# Shaping a minibinder for 5-formyltetrahydrofolate cyclo-ligase

A phenylalanine on a loop marks this site, an aromatic ring among many lysines and arginines. The target is 5-formyltetrahydrofolate cyclo-ligase from the Terrabacteria group, and the binder is a helical protein of 80 residues. Every structure and binding outcome here is computed, and nothing has been measured.

Target sequence: MMKSEIRKMMLERRNTSSKKELNRKNKSIIQEILADDRFKRAETVAIYYPMGNEVNLLTLMKDHKRFAFPKVEPDGIHFYLFDPHIKFVKSKFGVMEPPQGELVDDQIDYMLAPALAISKDLYRVGFGKGYYDQFLSKHRPRTVIGVIFDFQELDTIPFDDHDQKLDGYMKGHL

Starting binder: MTEFEFAKDKAEDVLDQLKDLKKDFKNPDSDPELQELMLMDWIGSAKNLEEELEENDGDPKFDEVREIFARIKDRIKELQ

Structure prediction before any mutation:
Amino acid sequence: MMKSEIRKMMLERRNTSSKKELNRKNKSIIQEILADDRFKRAETVAIYYPMGNEVNLLTLMKDHKRFAFPKVEPDGIHFYLFDPHIKFVKSKFGVMEPPQGELVDDQIDYMLAPALAISKDLYRVGFGKGYYDQFLSKHRPRTVIGVIFDFQELDTIPFDDHDQKLDGYMKGHL
Amino acid sequence: MTEFEFAKDKAEDVLDQLKDLKKDFKNPDSDPELQELMLMDWIGSAKNLEEELEENDGDPKFDEVREIFARIKDRIKELQ
């Protein structure tokens, strides 16, 4: 199955799920992350502002940690610390991004990466721009965790030499 | 953030993104596969927003969000 077919299939499956079902799965995923000792020990966490019906991880920000958000720039994505005194601004993809704060690309202990699909051999399929793969080739966080709903898991995904392996993924327990 | 605040923010964001996507359809340098994926994603968000409004049927606090949602439906119709 081609990556483009995987993307469309997984968007359709996610978009045909009810809000109640996605919320229940989302809570299970949050609990799985909170139970991870690597997350508990992390000082600087790369997170994302959810687009569309992506897994919403923002409740994790109640934890006493440094949270950093991606910003799309001409040379790729870069991660900047969230400052609660500064409002998010709209990006090209309509995702709310923090204003430019402290750059922390090389200081990330634990990365939570969004995906449309993740394979059991730890490759991810995103929207097709390769932003996370490009970032990971230059700045590898201590722990890189993909985040999906359980129905976005696949046995295998087509990959090439530039695709980066995750360290694990969270899909919740249901 | 309250359930109402999240619903309002989502509704405003979906409406704004559908306006931007309409401009991208006119741009020959745009990526049509990415545009299709984005439209699918925003349609899915609109369906979940509709479910939220149904769960809060009769709550006047959500009247503002219902108005935005009506505009969202019009925008989706224009793009299909």
């Amino acid at each position: 199955m081609m990556k483009s077919e995987i993307r469309k299939m997984m968007l359709e499956r996610r978009n045909t799920s009810s809000k109640k079902e996605l919320n229940r799965k989302n809570k299970s995923i949050i609990q799985e992350i909170l139970a991870d000792d690597r997350f508990k020990r992390a000082e600087t966490v790369a997170i994302y502002y959810p687009m569309g019906n992506e897994v919403n991880l923002l409740t994790l920000m109640k934890d006493h940690k440094r949270f950093a958000f991606p910003k799309v720039e001409p040379d790729g994505i870069h991660f900047y610390l969230f400052d609660p005194h500064i409002k998010f601004v709209k990006s090209k993809f309509g995702v709310m991004e923090p204003p430019q704060g402290e750059l922390v690309d090389d200081q990330i202990d634990y990365m939570l990466a969004p995906a449309l699909a993740i394979s059991k051999d730890l490759y991810r399929v995103g929207f097709g721009k390769g932003y996370y793969d490009q970032f990971l080739s230059k700045h590898r966080p201590r722990t890189v965790i993909g985040v999906i709903f359980d129905f976005q898991e696949l046995d295998t995904i087509p990959f090439d030499d530039h695709d980066q392996k995750l360290d694990g993924y969270m899909k919740g327990h249901l | 953030m309250t359930e109402f605040e999240f619903a309002k923010d989502k509704a405003e964001d979906v409406l704004d993104q559908l306006k931007d996507l309409k401009k991208d359809f006119k741009n020959p340098d745009s990526d049509p596969e990415l545009q299709e994926l984005m439209l699918m994603d925003w349609i899915g968000s609109a369906k979940n927003l509709e479910e939220e409004l149904e769960e809060n049927d009769g709550d006047p606090k959500f009247d503002e969000v219902r108005e935005i949602f009506a505009r969202i439906k019009d925008r989706i119709k224009e793009l299909q």

Mutations are always in the binder, and each design is compared with the incumbent, the best design up to that point.

## The ends of the helix 2 contact face

The first design is Glu33Ser/Glu52Arg. Glu33 grazes target Ser4 and Arg7, while Glu52 packs against target Lys19 and forms a salt bridge with it. The pair is predicted to weaken binding. No reliable pose emerges. An arginine facing a lysine could be repulsive, but the mutations are not tested separately.

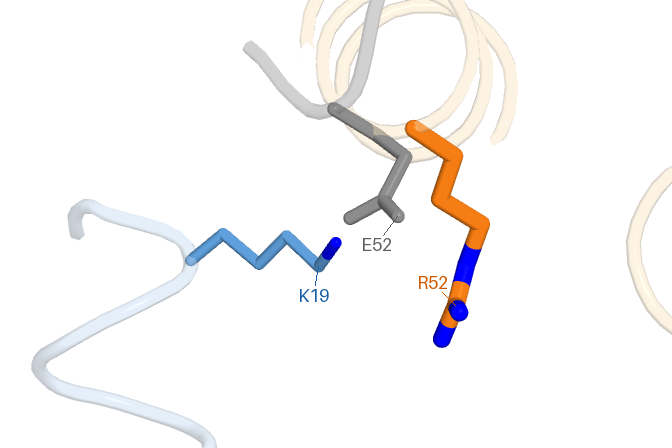
Glu52Arg near target Lys19, with the old side chain gray, the new one orange and target residues blue. Throughout, dashed lines are the polar contacts of just the one model drawn; the discussion ignores those that don't recur across predictions.

Leu34Met changes a residue resting against target Phe127 and Lys129. With it in place, predicted affinity is about the same. Methionine keeps both contacts, suggesting that one flexible hydrocarbon-rich side chain can stand in for another here.

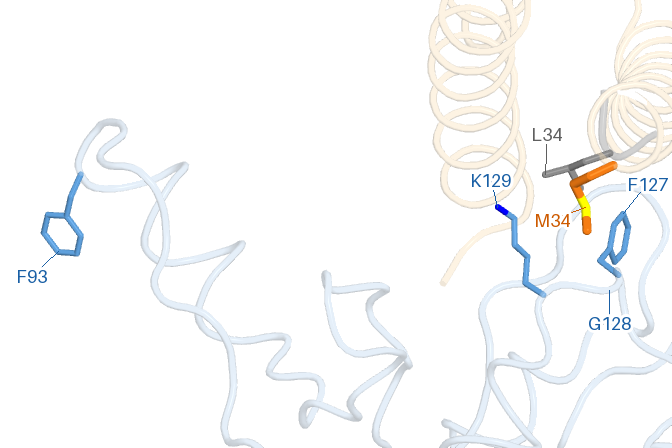
Leu34Met beside target Phe127 and Lys129.

Leu34Lys/Gly44Ala/Glu52Gln alters that leucine, the Lys19 salt bridge, and a glycine whose backbone hydrogen-bonds to target Asn53. This mutant should bind less avidly than the incumbent. The model cannot place it with confidence. Positive charge near target Lys129, crowding at position 44 and the missing salt bridge are all plausible causes.

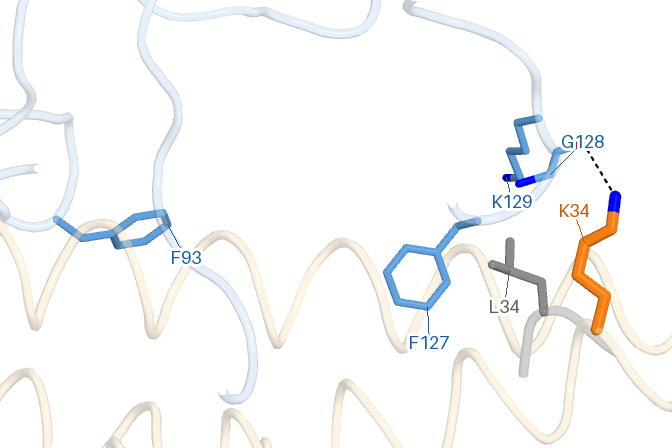
Leu34Lys beside target Phe127 and Lys129.

## Helix 1 and the hydrophobic loops

Asp13Phe replaces a helix 1 residue with no consistent target contact. The calculation predicts stronger binding. The ring packs against target Met51, Gly94 and Met96, probably covering nonpolar surface that a carboxylate cannot use. This design becomes the incumbent.

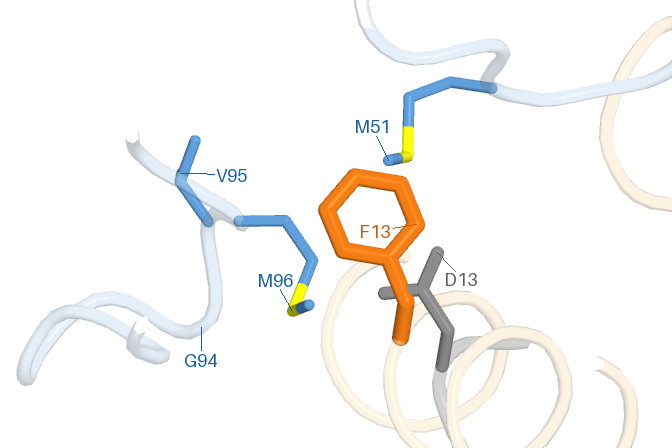
Asp13Phe among target Met51, Gly94 and Met96.

Next is Asp20Glu/Met38Tyr/Asn48Lys. In the incumbent, Asp20 and Met38 have no stable partners, and Asn48 hydrogen-bonds to target Asn53. With all three mutations, modelled affinity is higher, and they carry forward.

Tyr38 packs against target Phe127. Lys48 hydrogen-bonds to the backbone of target Asn15 and Ser17 and lies against Lys19 and Asn53, while Glu20 finds no partner. Aromatic packing and a long side chain reaching backbone carbonyls could both help, though neither can be credited alone.

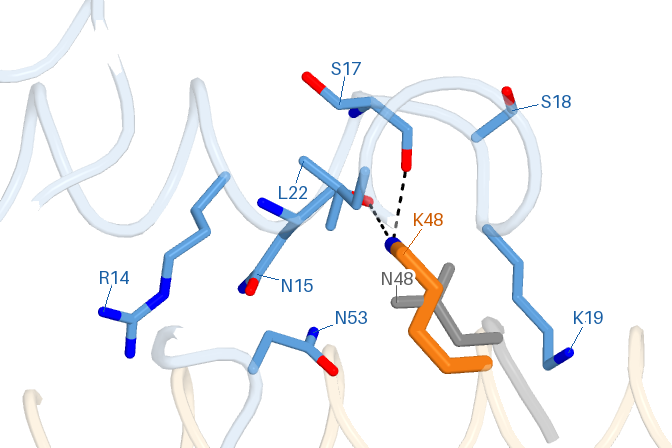
Asn48Lys near target Asn15, Ser17, Lys19 and Asn53.

## Charged positions along the interface

Glu52Asp shortens the acid that both packs and pairs with target Lys19. The mutant should bind less tightly than the incumbent. The salt bridge survives, but the packing goes. Farther away, binder Phe6, Lys10 and Phe13 lose contacts with target Tyr49, Gly52 and Val95, while Gln17 gains one with Gly94. The shorter reach may shift this particular pose.

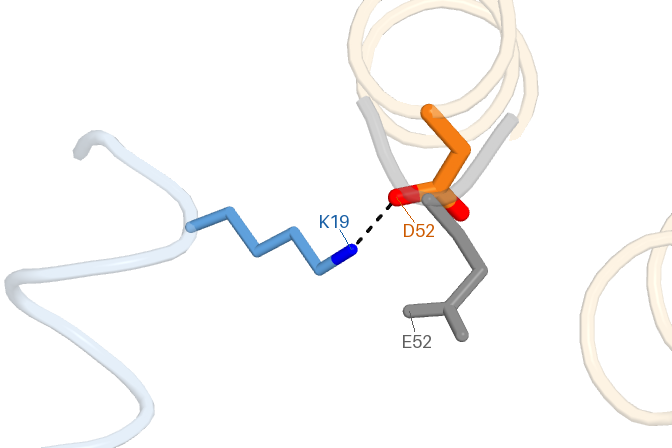
Glu52Asp opposite target Lys19.

Asp16Lys/Glu52Asp combines that shortening with a charge reversal at Asp16, which forms a salt bridge with target Lys90. Binding is predicted to weaken. Lys16 has no lasting contact, Asp52 keeps only its salt bridge, and the Phe6 and Lys10 contacts disappear again. Since Glu52Asp also loses ground alone, Asp16Lys need not be responsible.

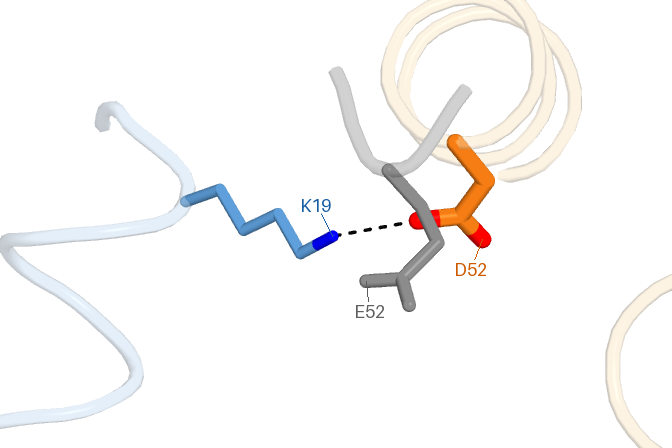
Glu52Asp, from the double mutant, opposite target Lys19.

Asp41Val/Asp57Ala removes two acids. Asp41, in the middle of helix 2, touches target Leu11 and Phe127 and pairs with Arg14, but also sits near the like-charged Glu54. Asp57 lies in a loop with no regular target contact. Predicted affinity is much higher, making this the new incumbent.

Val41 packs against target Leu11, Met51 and Phe127, while Ala57 stays uninvolved. Binder Tyr38 gains target Met51 and Glu51 gains Ser18, although Phe13 leaves Met51 and the Phe6 and Lys10 contacts go. Trading a partly repelled charge for hydrophobic packing probably outweighs the lost salt bridge, but Asp41Val is not tested alone.

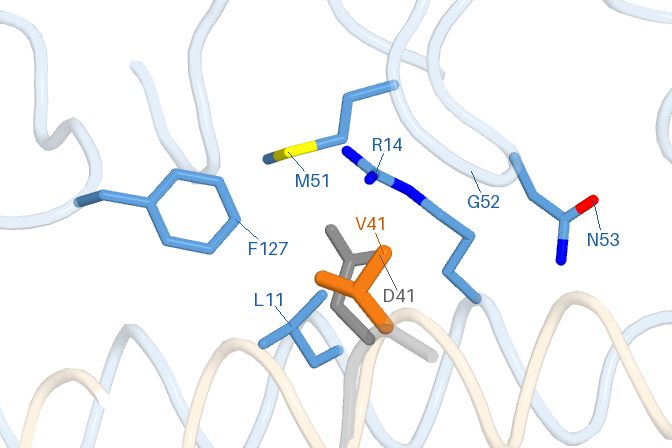
Asp41Val among target Leu11, Arg14, Met51 and Phe127.

## The Lys129 edge and the periphery

In Leu34Glu/Glu52Asp/Arg75Ala, the old leucine touches target Phe127 and Lys129, Glu52 now makes only its salt bridge to Lys19, and Arg75 on helix 3 has no target partner. The mutant should bind about as well as the incumbent.

Glu34 trades packing for a salt bridge to Lys129, Asp52 still pairs with Lys19, and Ala75 contacts nothing. Binder Phe13 loses target Met96. Shortening Glu52 may matter less now that it has no packing to lose.

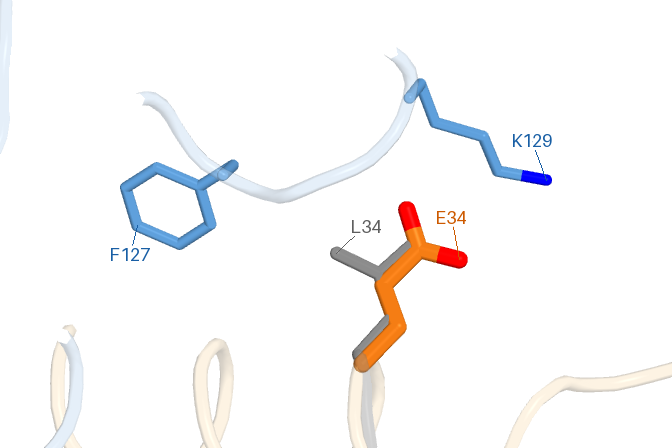
Leu34Glu beside target Phe127 and Lys129.

Asp16Lys/Asp24Ala/Glu64Val changes three acids on helices 1 and 3, none in steady contact with the target in this incumbent. Binding is predicted to stay roughly level. Lys16 only brushes target Lys92, the other two make no contact, and Phe13 again loses Met96. These positions seem too peripheral to matter much.

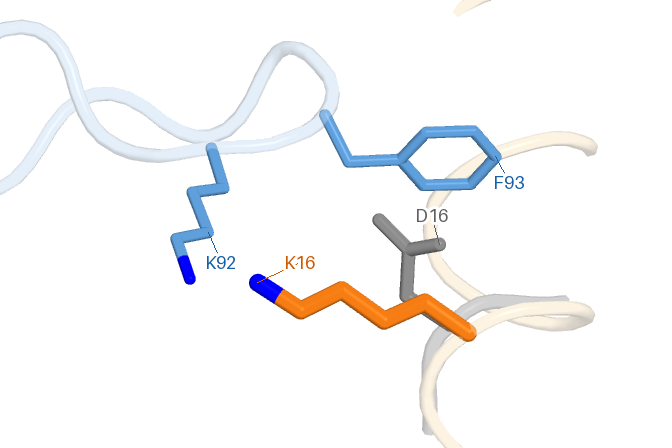
Asp16Lys near target Lys92 and Phe93.

Pro28Gly/Leu34Glu changes a loop proline without target contacts and the leucine on target Phe127 and Lys129. Expected affinity is essentially unchanged. Gly28 stays clear, and the Glu34 salt bridge to Lys129 apparently offsets the lost packing.

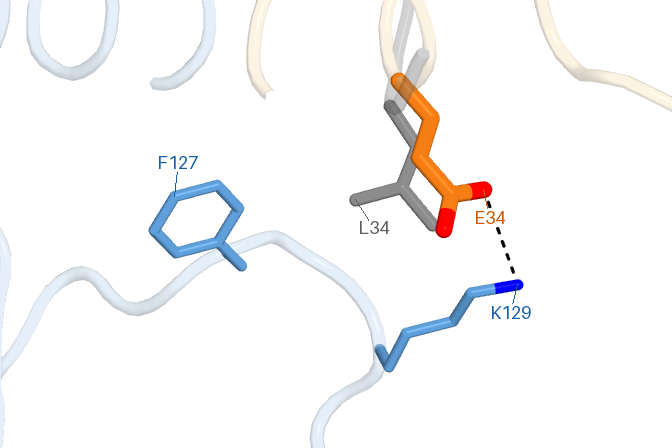
Leu34Glu, from the design with Pro28Gly, near target Phe127 and Lys129.

Asp59Asn neutralizes a loop residue with no stable target contact. It should bind much as the incumbent does. Asn59 has no partner either. Phe13 loses target Met96, which the local change does not explain.

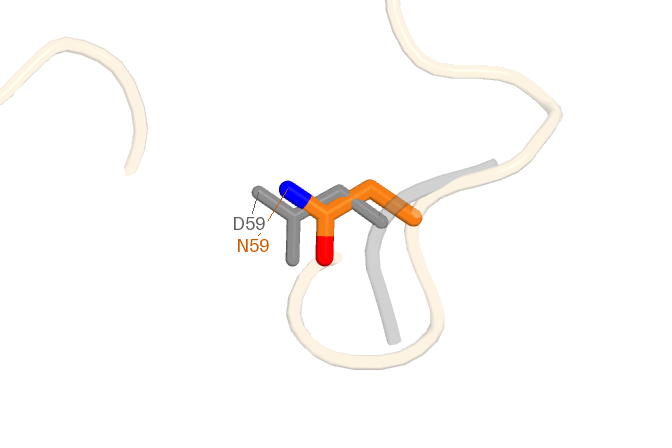
Asp59Asn, with no target residue close enough to draw.

Leu34Glu/Glu52Asp revisits the Phe127/Lys129 contact and the Lys19 salt bridge, with binder Arg75 intact. The prediction is for similar binding. Both acids pair with their target lysines, while Phe13 loses Met96 and Trp42 loses Met51. The contacts do not explain why these losses cost so little.

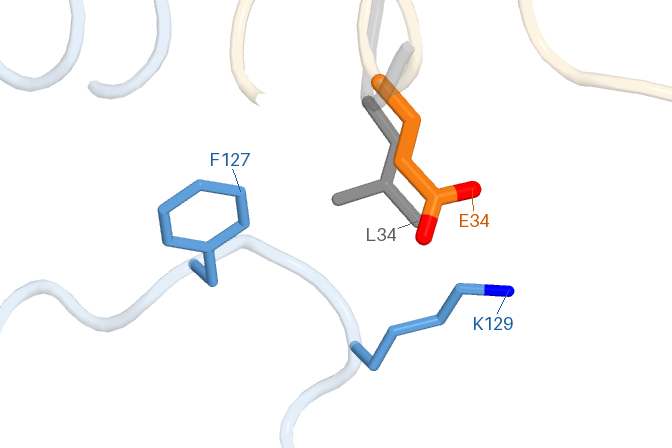
Leu34Glu, from the design with Glu52Asp, near target Phe127 and Lys129.

Asp16Lys/Leu34Glu changes the now unpaired aspartate and the same packed leucine. Modelled affinity holds about steady. Lys16 finds no partner, Glu34 pairs with target Lys129, and Phe13 loses Met96. Position 34 seems to accept either packing or charge pairing. None of these level designs displaces the incumbent.

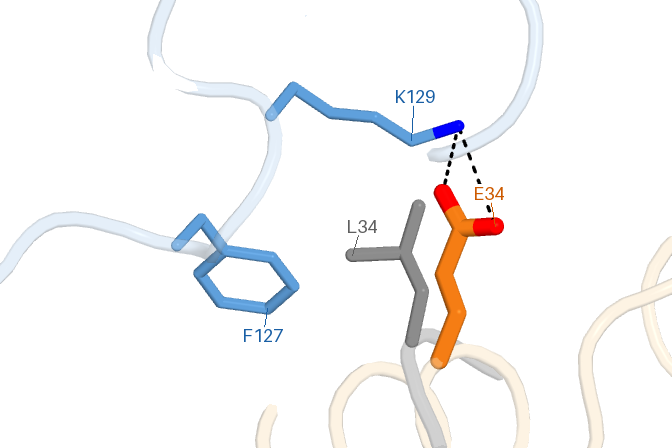
Leu34Glu, from the design with Asp16Lys, near target Phe127 and Lys129.

## Facing the Met51 loop

Ser45Phe replaces a small helix 2 residue that lightly touches target Gly52 and Asn53. The mutant should bind far less avidly than the incumbent. It has no dependable pose, most likely because the ring cannot fit where the helix passes close to the target loop.

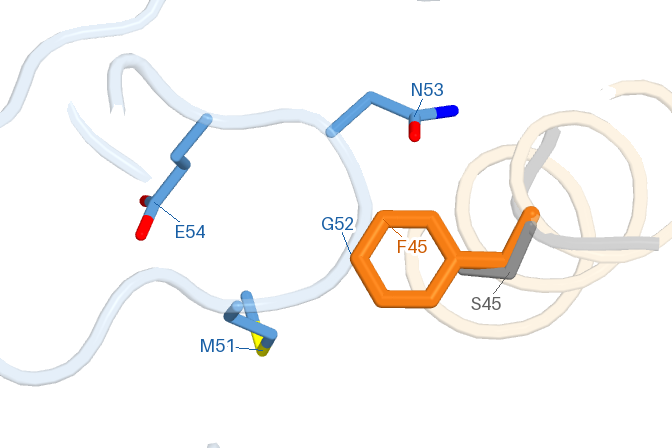
Ser45Phe laid onto the earlier design's pose, beside target Gly52 and Asn53.

Trp42Tyr changes the indole that packs against target Met51. Binding is predicted to weaken sharply. Tyr42 merely grazes target Gly94. The smaller ring probably fills this space poorly. Because an earlier design loses the Met51 contact at little cost, tryptophan may also support the binder's own packing.

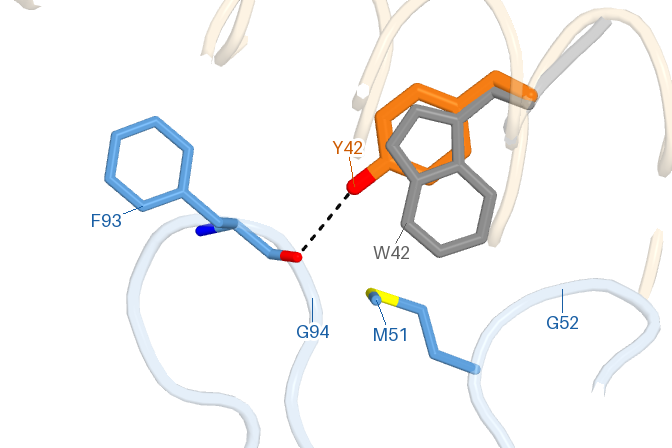
Trp42Tyr near target Met51 and Gly94.

## The interface as a whole

The best design is Asp13Phe/Asp20Glu/Met38Tyr/Asp41Val/Asn48Lys/Asp57Ala. It has a confidently modelled interface and is predicted to bind far better than the start.

Final binder: MTEFEFAKDKAEFVLDQLKELKKDFKNPDSDPELQELYLMVWIGSAKKLEEELEENAGDPKFDEVREIFARIKDRIKELQ

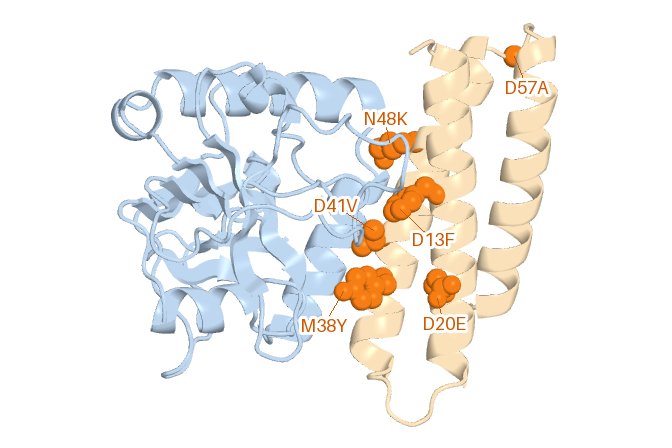
The final complex, target pale blue and binder pale orange, with side chains that differ from the start as orange spheres.

The predictions favor a hydrophobic helix 2 face against target Leu11, Met51 and Phe127, built from binder Leu37, Tyr38, Met40, Val41 and Trp42. Leu37 and Met40 are never varied, so their roles rest on modelled contacts. On helix 1, phenylalanine beats aspartate at position 13, near target Met96.

Around that core, the favored design places Glu36 against target Lys8, Glu52 and Glu55 against Lys19, and Lys48 against the Asn15 and Ser17 backbone. Gly44 bonds to target Asn53 through its backbone. Position 34 tolerates leucine, methionine or glutamate.

The predictions argue most strongly against bulk at position 45 and tyrosine in place of Trp42. With less certainty, because the mutations come in groups, they also disfavor an acid at 41 and removing the acid at 52.